How does a binder grip a surface where greasy patches, exposed backbone and charged side chains sit side by side? This site on a bacterial HTH HARE-type domain-containing protein offers leucine, valine and proline to cover, but also polar groups that are costly to strip of water unless they find new partners.

Target sequence: MTAPPADTTRPVLAGRDLRYLLAIELAEGGPMTTADLVAAVDRGGFALHGRPSKAVADAIRWEVARGRIVRLGRARYGPGHLPKTTAWRMRQRLRDLGAAPTRRRSW

Starting nanobody: EVQLVESGGGQVETGGSLRLSCQASGSISSIKLMAWFRQRPGKEREFVATIYIDTGDTTYGSSVKGRFTISRDNAKSTVYLQMNSLKPEDTAVYYCYAYTSSGDSWGQGTQVTVSS

Backbone model:
Amino acid sequence: MTAPPADTTRPVLAGRDLRYLLAIELAEGGPMTTADLVAAVDRGGFALHGRPSKAVADAIRWEVARGRIVRLGRARYGPGHLPKTTAWRMRQRLRDLGAAPTRRRSW
Amino acid sequence: EVQLVESGGGQVETGGSLRLSCQASGSISSIKLMAWFRQRPGKEREFVATIYIDTGDTTYGSSVKGRFTISRDNAKSTVYLQMNSLKPEDTAVYYCYAYTSSGDSWGQGTQVTVSS
């Protein structure tokens, strides 16, 4: 069984790029749930591998370990420490990825 | 269960300063963080600053970093937002927010108007 063709036209966000989006979303938007973060990936025009909430939760563990995301409780996160130059580089990377067919807007 | 009361809003000229206060009452021992959000006319509510109660660590939205400072008075369960170098784009209703073990709490908001 193959995935629908529409899923293959959106860039998949994974690894470092997913971690960047999640850290930036929390830094700019404040405390959020896992569902809020999944929605933010969708608003950015990106797809996720497998189950979205699992993909987000797995990526978040990396950023919690780095102090860039703070775990507040079950499925709830807050902004951590994100230096200005690091955030600038992350935003640049995400902008470059968002140049795909679906226009990306600030969330 | 947690109630938040903001004060300190008002009018100020560009380049000026204001200090907002938010006093928490009720089940204040359950508060994990307090924050400020703002809503400009016709815009979505946006994050301004947060303070973590257990560590005192703070974070800021990119548009206010370096100009605004969030702080806390532990004895009074009060959080402050010191706003310096104010610009017309800082004009908004500012809301106090608390995240607790049992859910979110919001204040009613206080108007800040920055004139040119």

Structures and outcomes here are computed rather than measured, with binding changes reflecting how a prediction model rates each interface. Residues are numbered sequentially along each chain, without an antibody numbering scheme. Every mutation is in the nanobody and is made on the parent sequence, the best design so far.

## Design 1: Y97E/Y99S/D104E

Problem: In CDR3, Y97 grazes target P31 and R76, Y99 rests against target L72 and R76, and D104 forms a salt bridge with that arginine. I'm tempted to drop Y97E/Y99S/D104E. Would that mean missing a better binder?

Solution: Yes, it is predicted to bind better, and it becomes the parent sequence. E97 only brushes target P31, S99 lightly touches target P31, L72 and R76, and E104 has no steady partner. Elsewhere, binder K32, T50 and T59 gain packing against target L72, P31 and A27, respectively. Removing bulk may let the neighboring loops settle closer.

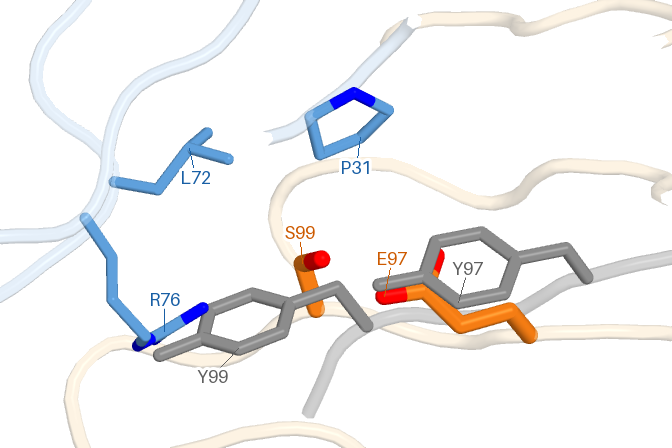
Y99S and Y97E near target P31, L72 and R76, with old side chains gray, new ones orange and target residues blue. Throughout, dashed lines are the polar contacts of just the one model drawn; the text follows the consensus of the predictions, so the two can differ.

## Design 2: K32R/Y52K

Problem: K32 in CDR1 lies against target L72 and hydrogen-bonds to its backbone. Y52 in CDR2 covers target V70 and P79 and hydrogen-bonds to the proline's backbone. Does K32R/Y52K improve binding?

Solution: No, a large regression is predicted, with no reliable bound arrangement. Lysine probably suits the nonpolar patch poorly compared with an aromatic ring, though K32R may share the blame.

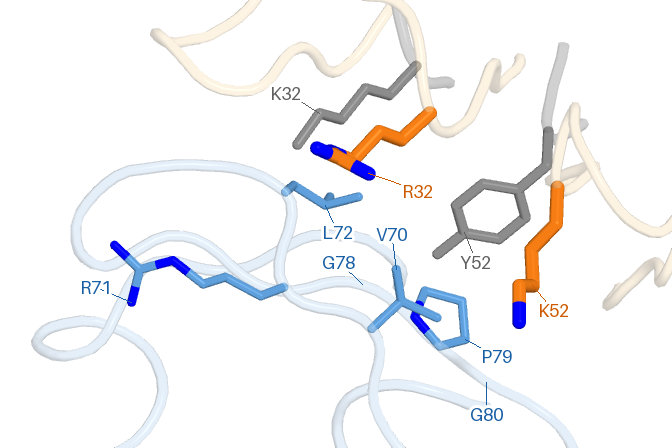
Y52K and K32R beside target V70, L72 and P79.

## Design 3: L33H/S101G

Problem: Binder L33 nestles against target P31 and L72, while S101 skims target L72, G73, R74 and R76. Is L33H/S101G better, worse or equivalent?

Solution: Much worse, by prediction, and the nanobody's placement becomes uncertain. Histidine may be too polar for leucine's greasy surroundings, and glycine may loosen CDR3.

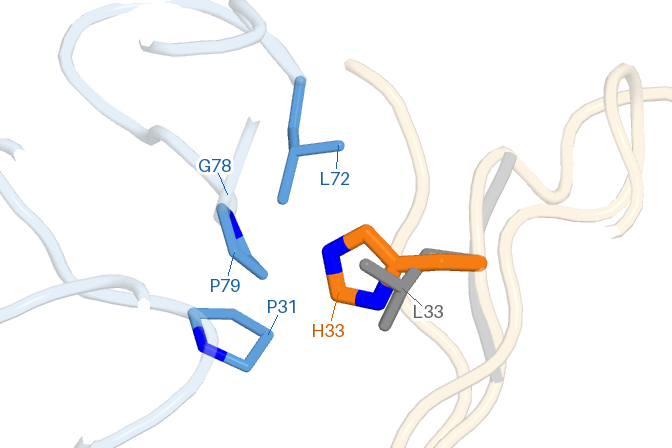
L33H overlaid on the parent's pose, near target P31 and L72.

## Design 4: T59S/S99G/S101N

Problem: Binder T59 leans on target A27 and P79, while S99 and S101 make glancing contacts around target L72 and R76. What's the likely effect of T59S/S99G/S101N?

Solution: Likely a large loss in binding. No trustworthy complex emerges to explain it, but losing threonine's methyl group could weaken packing, and the other mutations could reshape CDR3.

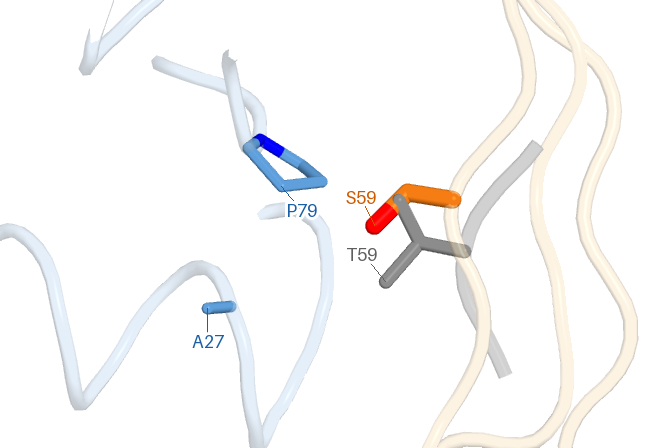
T59S next to target A27 and P79.

## Design 5: Y52F/G103L

Problem: Binder Y52 hydrogen-bonds to target P79, and the backbone of G103 bonds to target R76. True or false: Y52F/G103L weakens binding.

Solution: True, predicted binding is far weaker, without a dependable pose. Phenylalanine keeps the ring but lacks tyrosine's hydrogen-bonding hydroxyl, and leucine may crowd the loop. Either could be responsible.

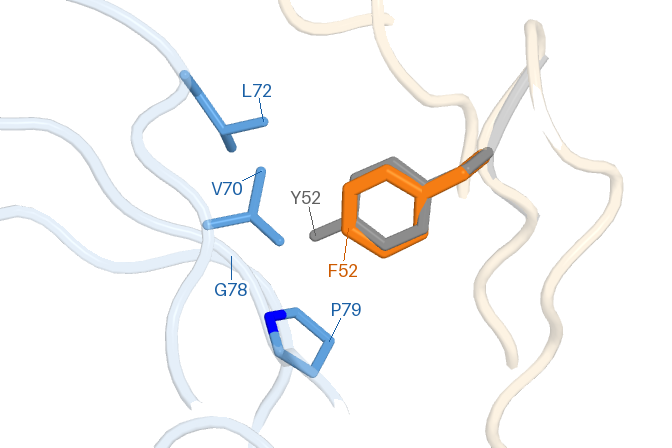
Y52F laid onto the parent's pose, with target V70 and P79.

## Design 6: L33P/T50Q

Problem: Binder L33 and T50 both sit against target P31, with L33 also reaching target L72. Would dropping L33P/T50Q mean missing a better binder?

Solution: No, drop it; modelled binding falls sharply and the docking is uncertain. Proline removes a backbone hydrogen-bond donor and may distort the end of CDR1, while glutamine may be too long for threonine's space.

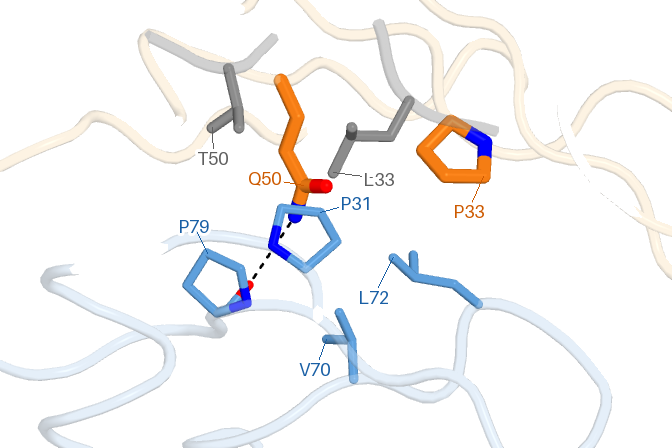
T50Q and L33P with target P31, V70, L72 and P79.

## Design 7: K32S/Y52F/G103Y

Problem: Binder K32, Y52 and G103 hydrogen-bond to target L72, P79 and R76, respectively. Is K32S/Y52F/G103Y an improvement?

Solution: No, the prediction is a major regression with no convincing complex. Y52F again comes with other mutations, so the missing hydroxyl, the shorter serine and the added CDR3 bulk all remain suspects.

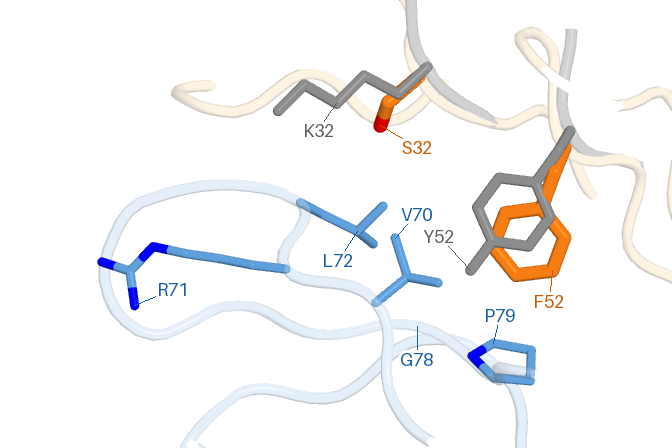
Y52F and K32S superimposed on the parent's pose, near target V70, L72 and P79.

## Design 8: S102A/G103A

Problem: Binder S102 brushes target R76, which G103 holds through its backbone. Evaluate S102A/G103A: better, worse or equivalent?

Solution: About equivalent in predicted binding, so the parent sequence stays. Both alanines preserve the old contacts, and binder S99 gains a hydrogen bond to target R76. The backbone interaction apparently has room for a methyl group.

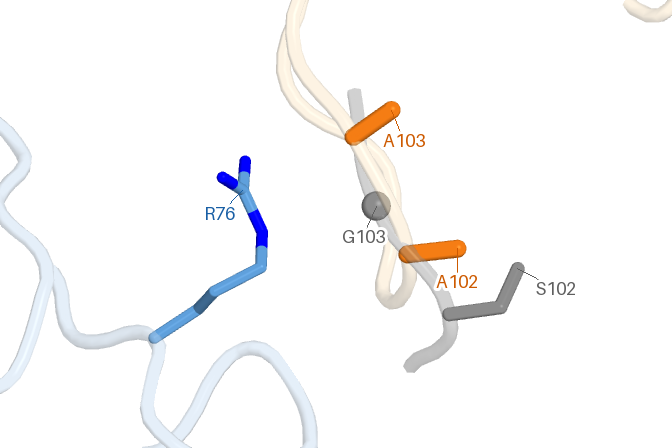
G103A and S102A beside target R76.

## Design 9: L33T/Y52N/S101A

Problem: Binder L33 covers target P31 and L72, Y52 covers target V70 and P79, and S101 skims the region around target R74. What should we expect from L33T/Y52N/S101A?

Solution: A steep loss in computed binding, with the pose unresolved. Threonine and asparagine are smaller and more polar than the residues they replace, and probably leave nonpolar target surface uncovered.

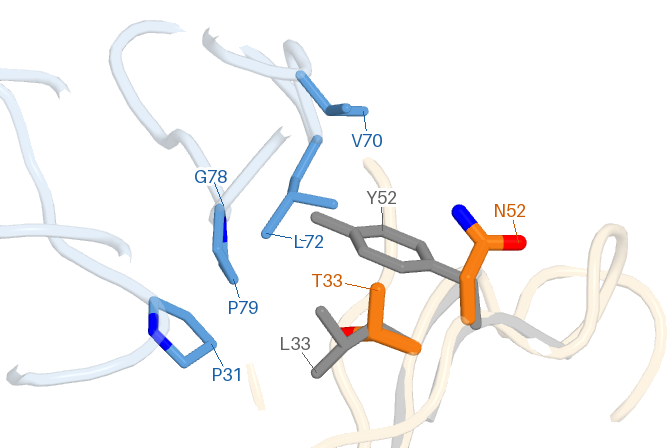
L33T and Y52N placed on the parent's pose, with target P31, V70, L72 and P79.

## Design 10: Y52D/E97D/S102D

Problem: Binder Y52 rests on target V70 and P79, while E97 and S102 graze target P31 and R76, respectively. True or false: Y52D/E97D/S102D makes a weaker binder.

Solution: True, it is predicted to be much weaker and cannot be placed reliably. Acids might seem suited to a site bearing arginines, but D52 would probably face nonpolar side chains and a backbone carbonyl, all poor partners.

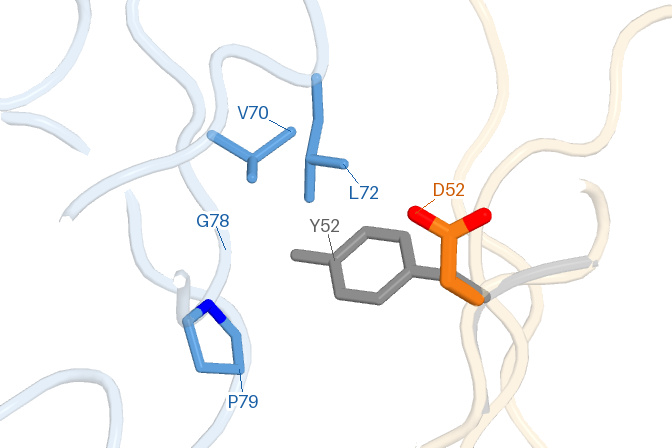
Y52D overlaid on the parent's pose, beside target V70 and P79.

## Design 11: E97Y/S99Y

Problem: Binder E97 and S99 lightly touch target P31, and S99 also brushes target L72 and R76. I'm tempted to skip E97Y/S99Y, which restores both original tyrosines. Would I miss a better binder?

Solution: No, expected binding declines greatly, and no clear pose remains. This is the starting nanobody with only D104E, so that mutation alone does not explain the first gain. At least one tyrosine seems to be a liability.

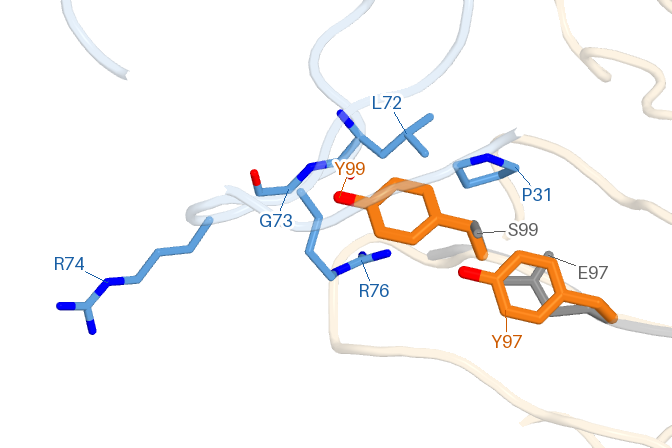
S99Y and E97Y laid onto the parent's pose, near target P31, L72 and R76.

## Design 12: E97D/S102T

Problem: Binder E97 just reaches target P31, and S102 just reaches target R76. Does E97D/S102T improve binding?

Solution: No, predicted binding is about the same, and the parent sequence stays. Both light contacts persist, though binder T50 loses its packing against target P31. These marginal contacts seem to tolerate conservative swaps.

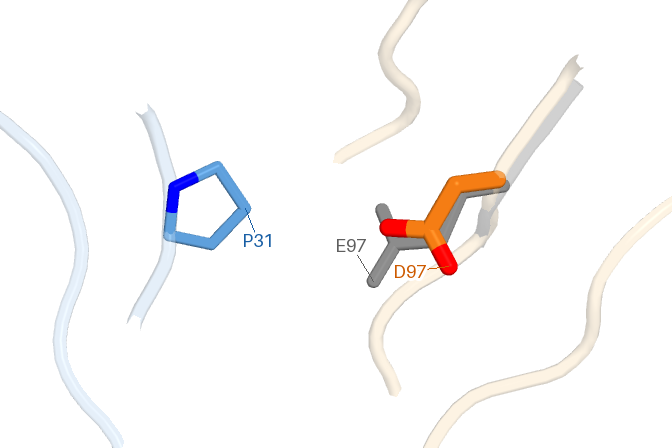
E97D next to target P31.

## Design 13: K32G/G103Y

Problem: Binder K32 both packs against and hydrogen-bonds to target L72, while G103 bonds to target R76. Is K32G/G103Y a better, worse or equivalent binder?

Solution: Far worse in the prediction, with no credible docking. Glycine removes the side chain that lies along the target's leucine, and tyrosine may not fit where glycine or alanine does.

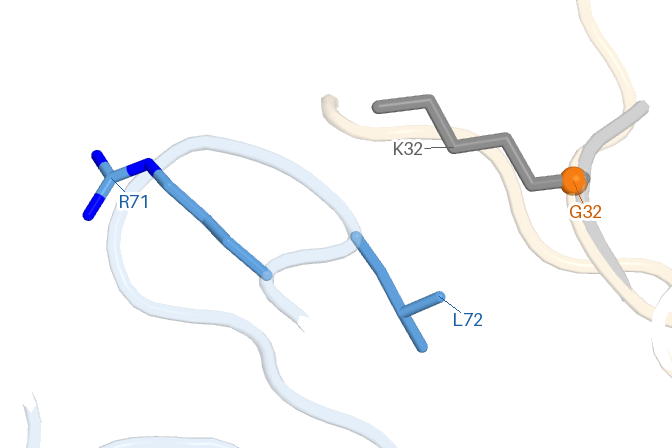
K32G superimposed on the parent's pose, with target R71 and L72.

## Design 14: L33Y/S102R/G103D

Problem: Binder L33 contacts target P31 and L72, while S102 grazes target R76 and G103 bonds to it. What's the likely effect of L33Y/S102R/G103D?

Solution: Likely a severe loss in binding, and the contacts are too uncertain to read. Tyrosine may overfill leucine's space, and the new charges could disturb the loop beside the target's arginine.

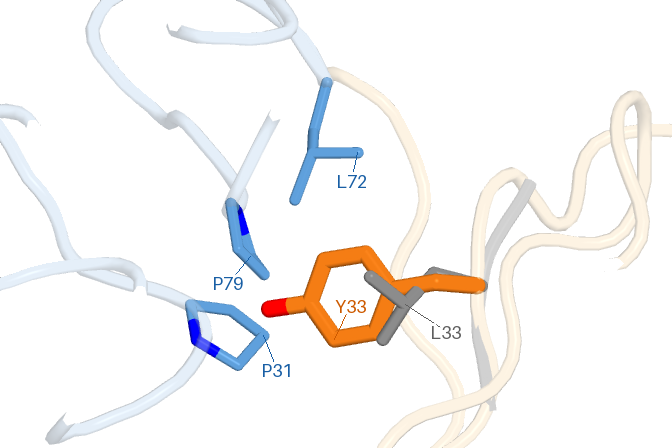
L33Y placed on the parent's pose, among target P31, L72 and P79.

## Design 15: K32N/S99F/S102N

Problem: Binder K32 grips target L72, S99 skims target P31, L72 and R76, and S102 brushes that arginine. True or false: K32N/S99F/S102N weakens binding.

Solution: True, modelled binding is much weaker. F99 now presses against target P31 and L72, but N32 only grazes L72, and N102 stays marginal. Binder T59 loses target A27, and G103 loses its bond to target R76. The ring may gain local contact while propping the rest of the interface apart, although K32N could also contribute.

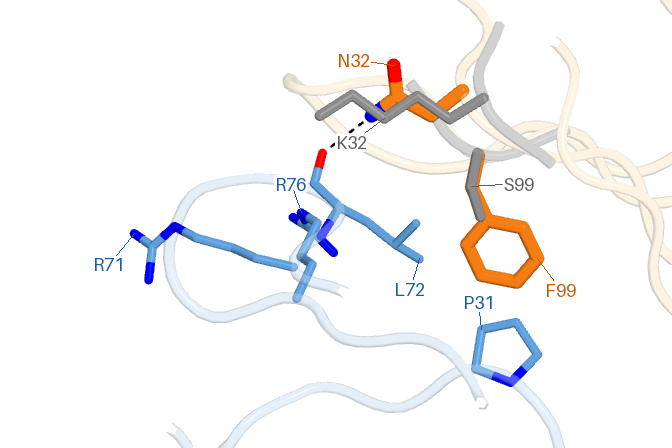
S99F and K32N with target P31, R71, L72 and R76.

## Design 16: L33Q/S101T/G103F

Problem: Binder L33 rests on target P31 and L72, S101 skims the region around target R74, and G103 bonds to target R76. Would discarding L33Q/S101T/G103F cost us a better binder?

Solution: No, predicted binding drops steeply, leaving no settled pose. Glutamine brings a polar amide to a greasy contact and phenylalanine adds bulk to the loop, either of which could hurt.

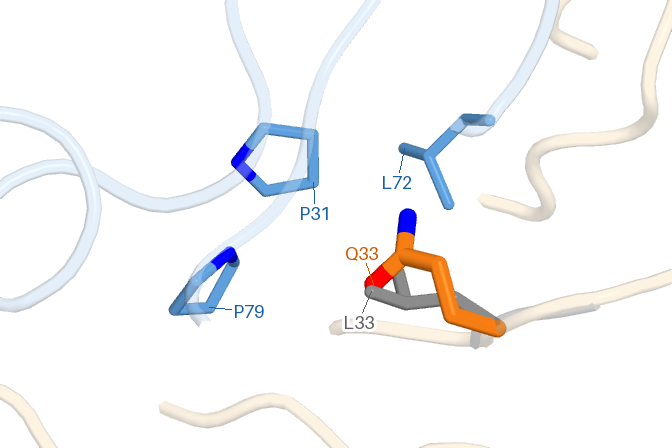
L33Q overlaid on the parent's pose, near target P31, L72 and P79.

## Design 17: Y52F/S102G

Problem: Binder Y52 covers target V70 and P79 and bonds to the latter's backbone, while S102 brushes target R76. Does Y52F/S102G represent an improvement?

Solution: No, a large regression is computed, without a reliable complex. Since position 102 accepts alanine and threonine, suspicion falls on the lost tyrosine hydroxyl. Glycine could still unsettle the loop, so this falls short of proof.

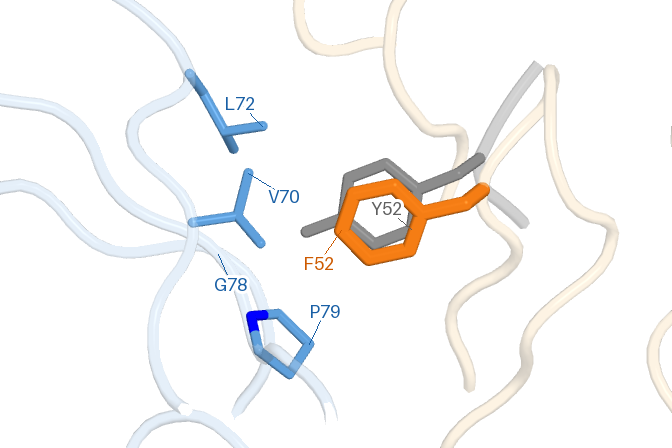
Y52F beside target V70, L72, G78 and P79.

## Design 18: Y52N/S99G/T100A

Problem: Binder Y52 lies on target V70 and P79, S99 grazes target P31, L72 and R76, and T100 bonds to that arginine through its backbone. Evaluate Y52N/S99G/T100A: better, worse or equivalent?

Solution: Predicted to be much worse, with its placement in doubt. Asparagine probably cannot match tyrosine's reach. Alanine retains the backbone groups, but the CDR3 mutations may move them out of position.

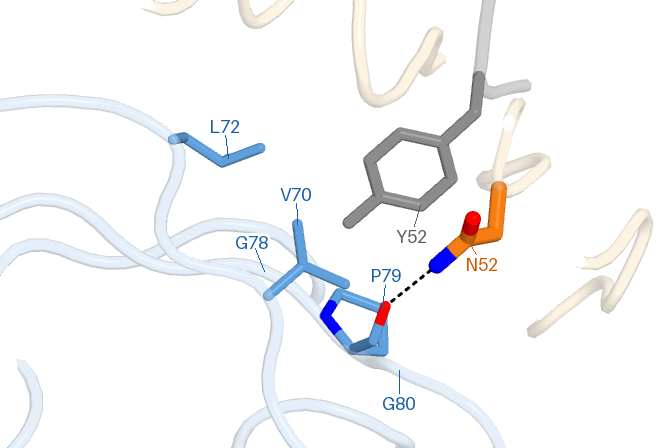
Y52N near target V70, L72 and P79.

## Design 19: E97Y/E104D

Problem: Binder E97 only brushes target P31, and E104 has no steady target contact. What's the likely effect of E97Y/E104D?

Solution: Likely a gain in binding, and both mutations are kept. Y97 packs against target P31, though binder T50 loses that contact. D104 grazes target R76, while binder S99 and the backbone of S101 gain hydrogen bonds to it. An aromatic ring plausibly suits proline better than a carboxylate does, but the two mutations cannot be credited separately.

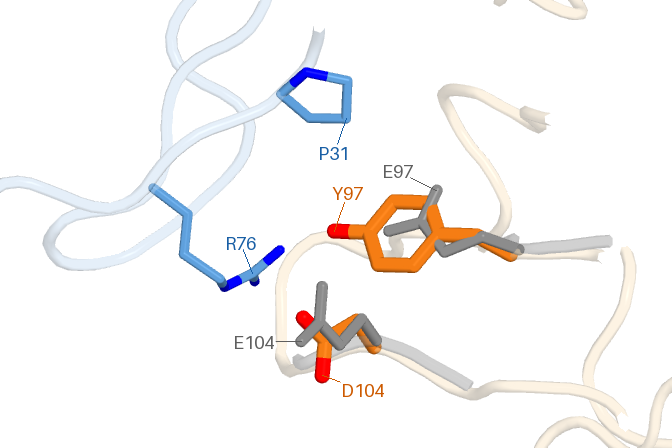
E97Y and E104D with target P31 and R76.

## What this target wants

The best design overall is design 19: EVQLVESGGGQVETGGSLRLSCQASGSISSIKLMAWFRQRPGKEREFVATIYIDTGDTTYGSSVKGRFTISRDNAKSTVYLQMNSLKPEDTAVYYCYASTSSGDSWGQGTQVTVSS

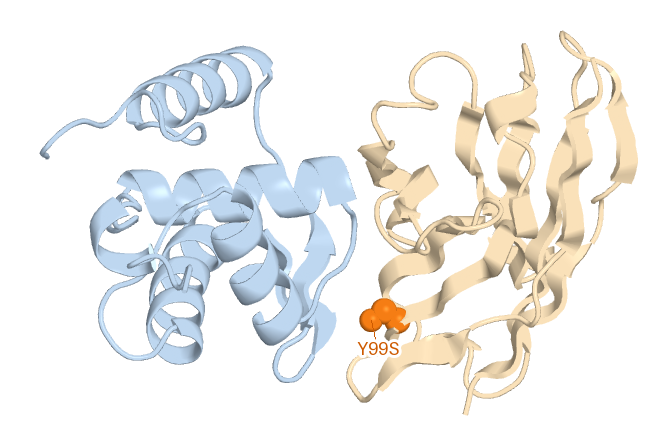
The whole final complex, with the target pale blue, the binder pale orange and the side chain that differs from the start as orange spheres.

With positions 97 and 104 restored, Y99S is the only net mutation. It alone makes predicted binding far better than at the start, although confidence in the final interface is moderate.

The predictions favor a small, polar serine at binder position 99, which joins the backbones of T100 and S101 in hydrogen-bonding to target R76. Around it, they favor nonpolar packing: L33 and the long side chain of K32 against target L72, aromatic Y97 and framework F37 against target P31, and framework F47 across target E28 to P31. In CDR2, T59 meets target A27 and P79, while Y52 supplies both a ring for target V70 and P79 and a hydroxyl suited to the proline's backbone.

Alanine or threonine at binder position 102 and alanine at 103 appear tolerated. The predictions argue against tyrosine at 99, and probably phenylalanine too. They also discourage replacing K32, L33 or Y52, using glycine at 99, or putting bulky or charged residues at 103, though those warnings all come from mutations made in combination.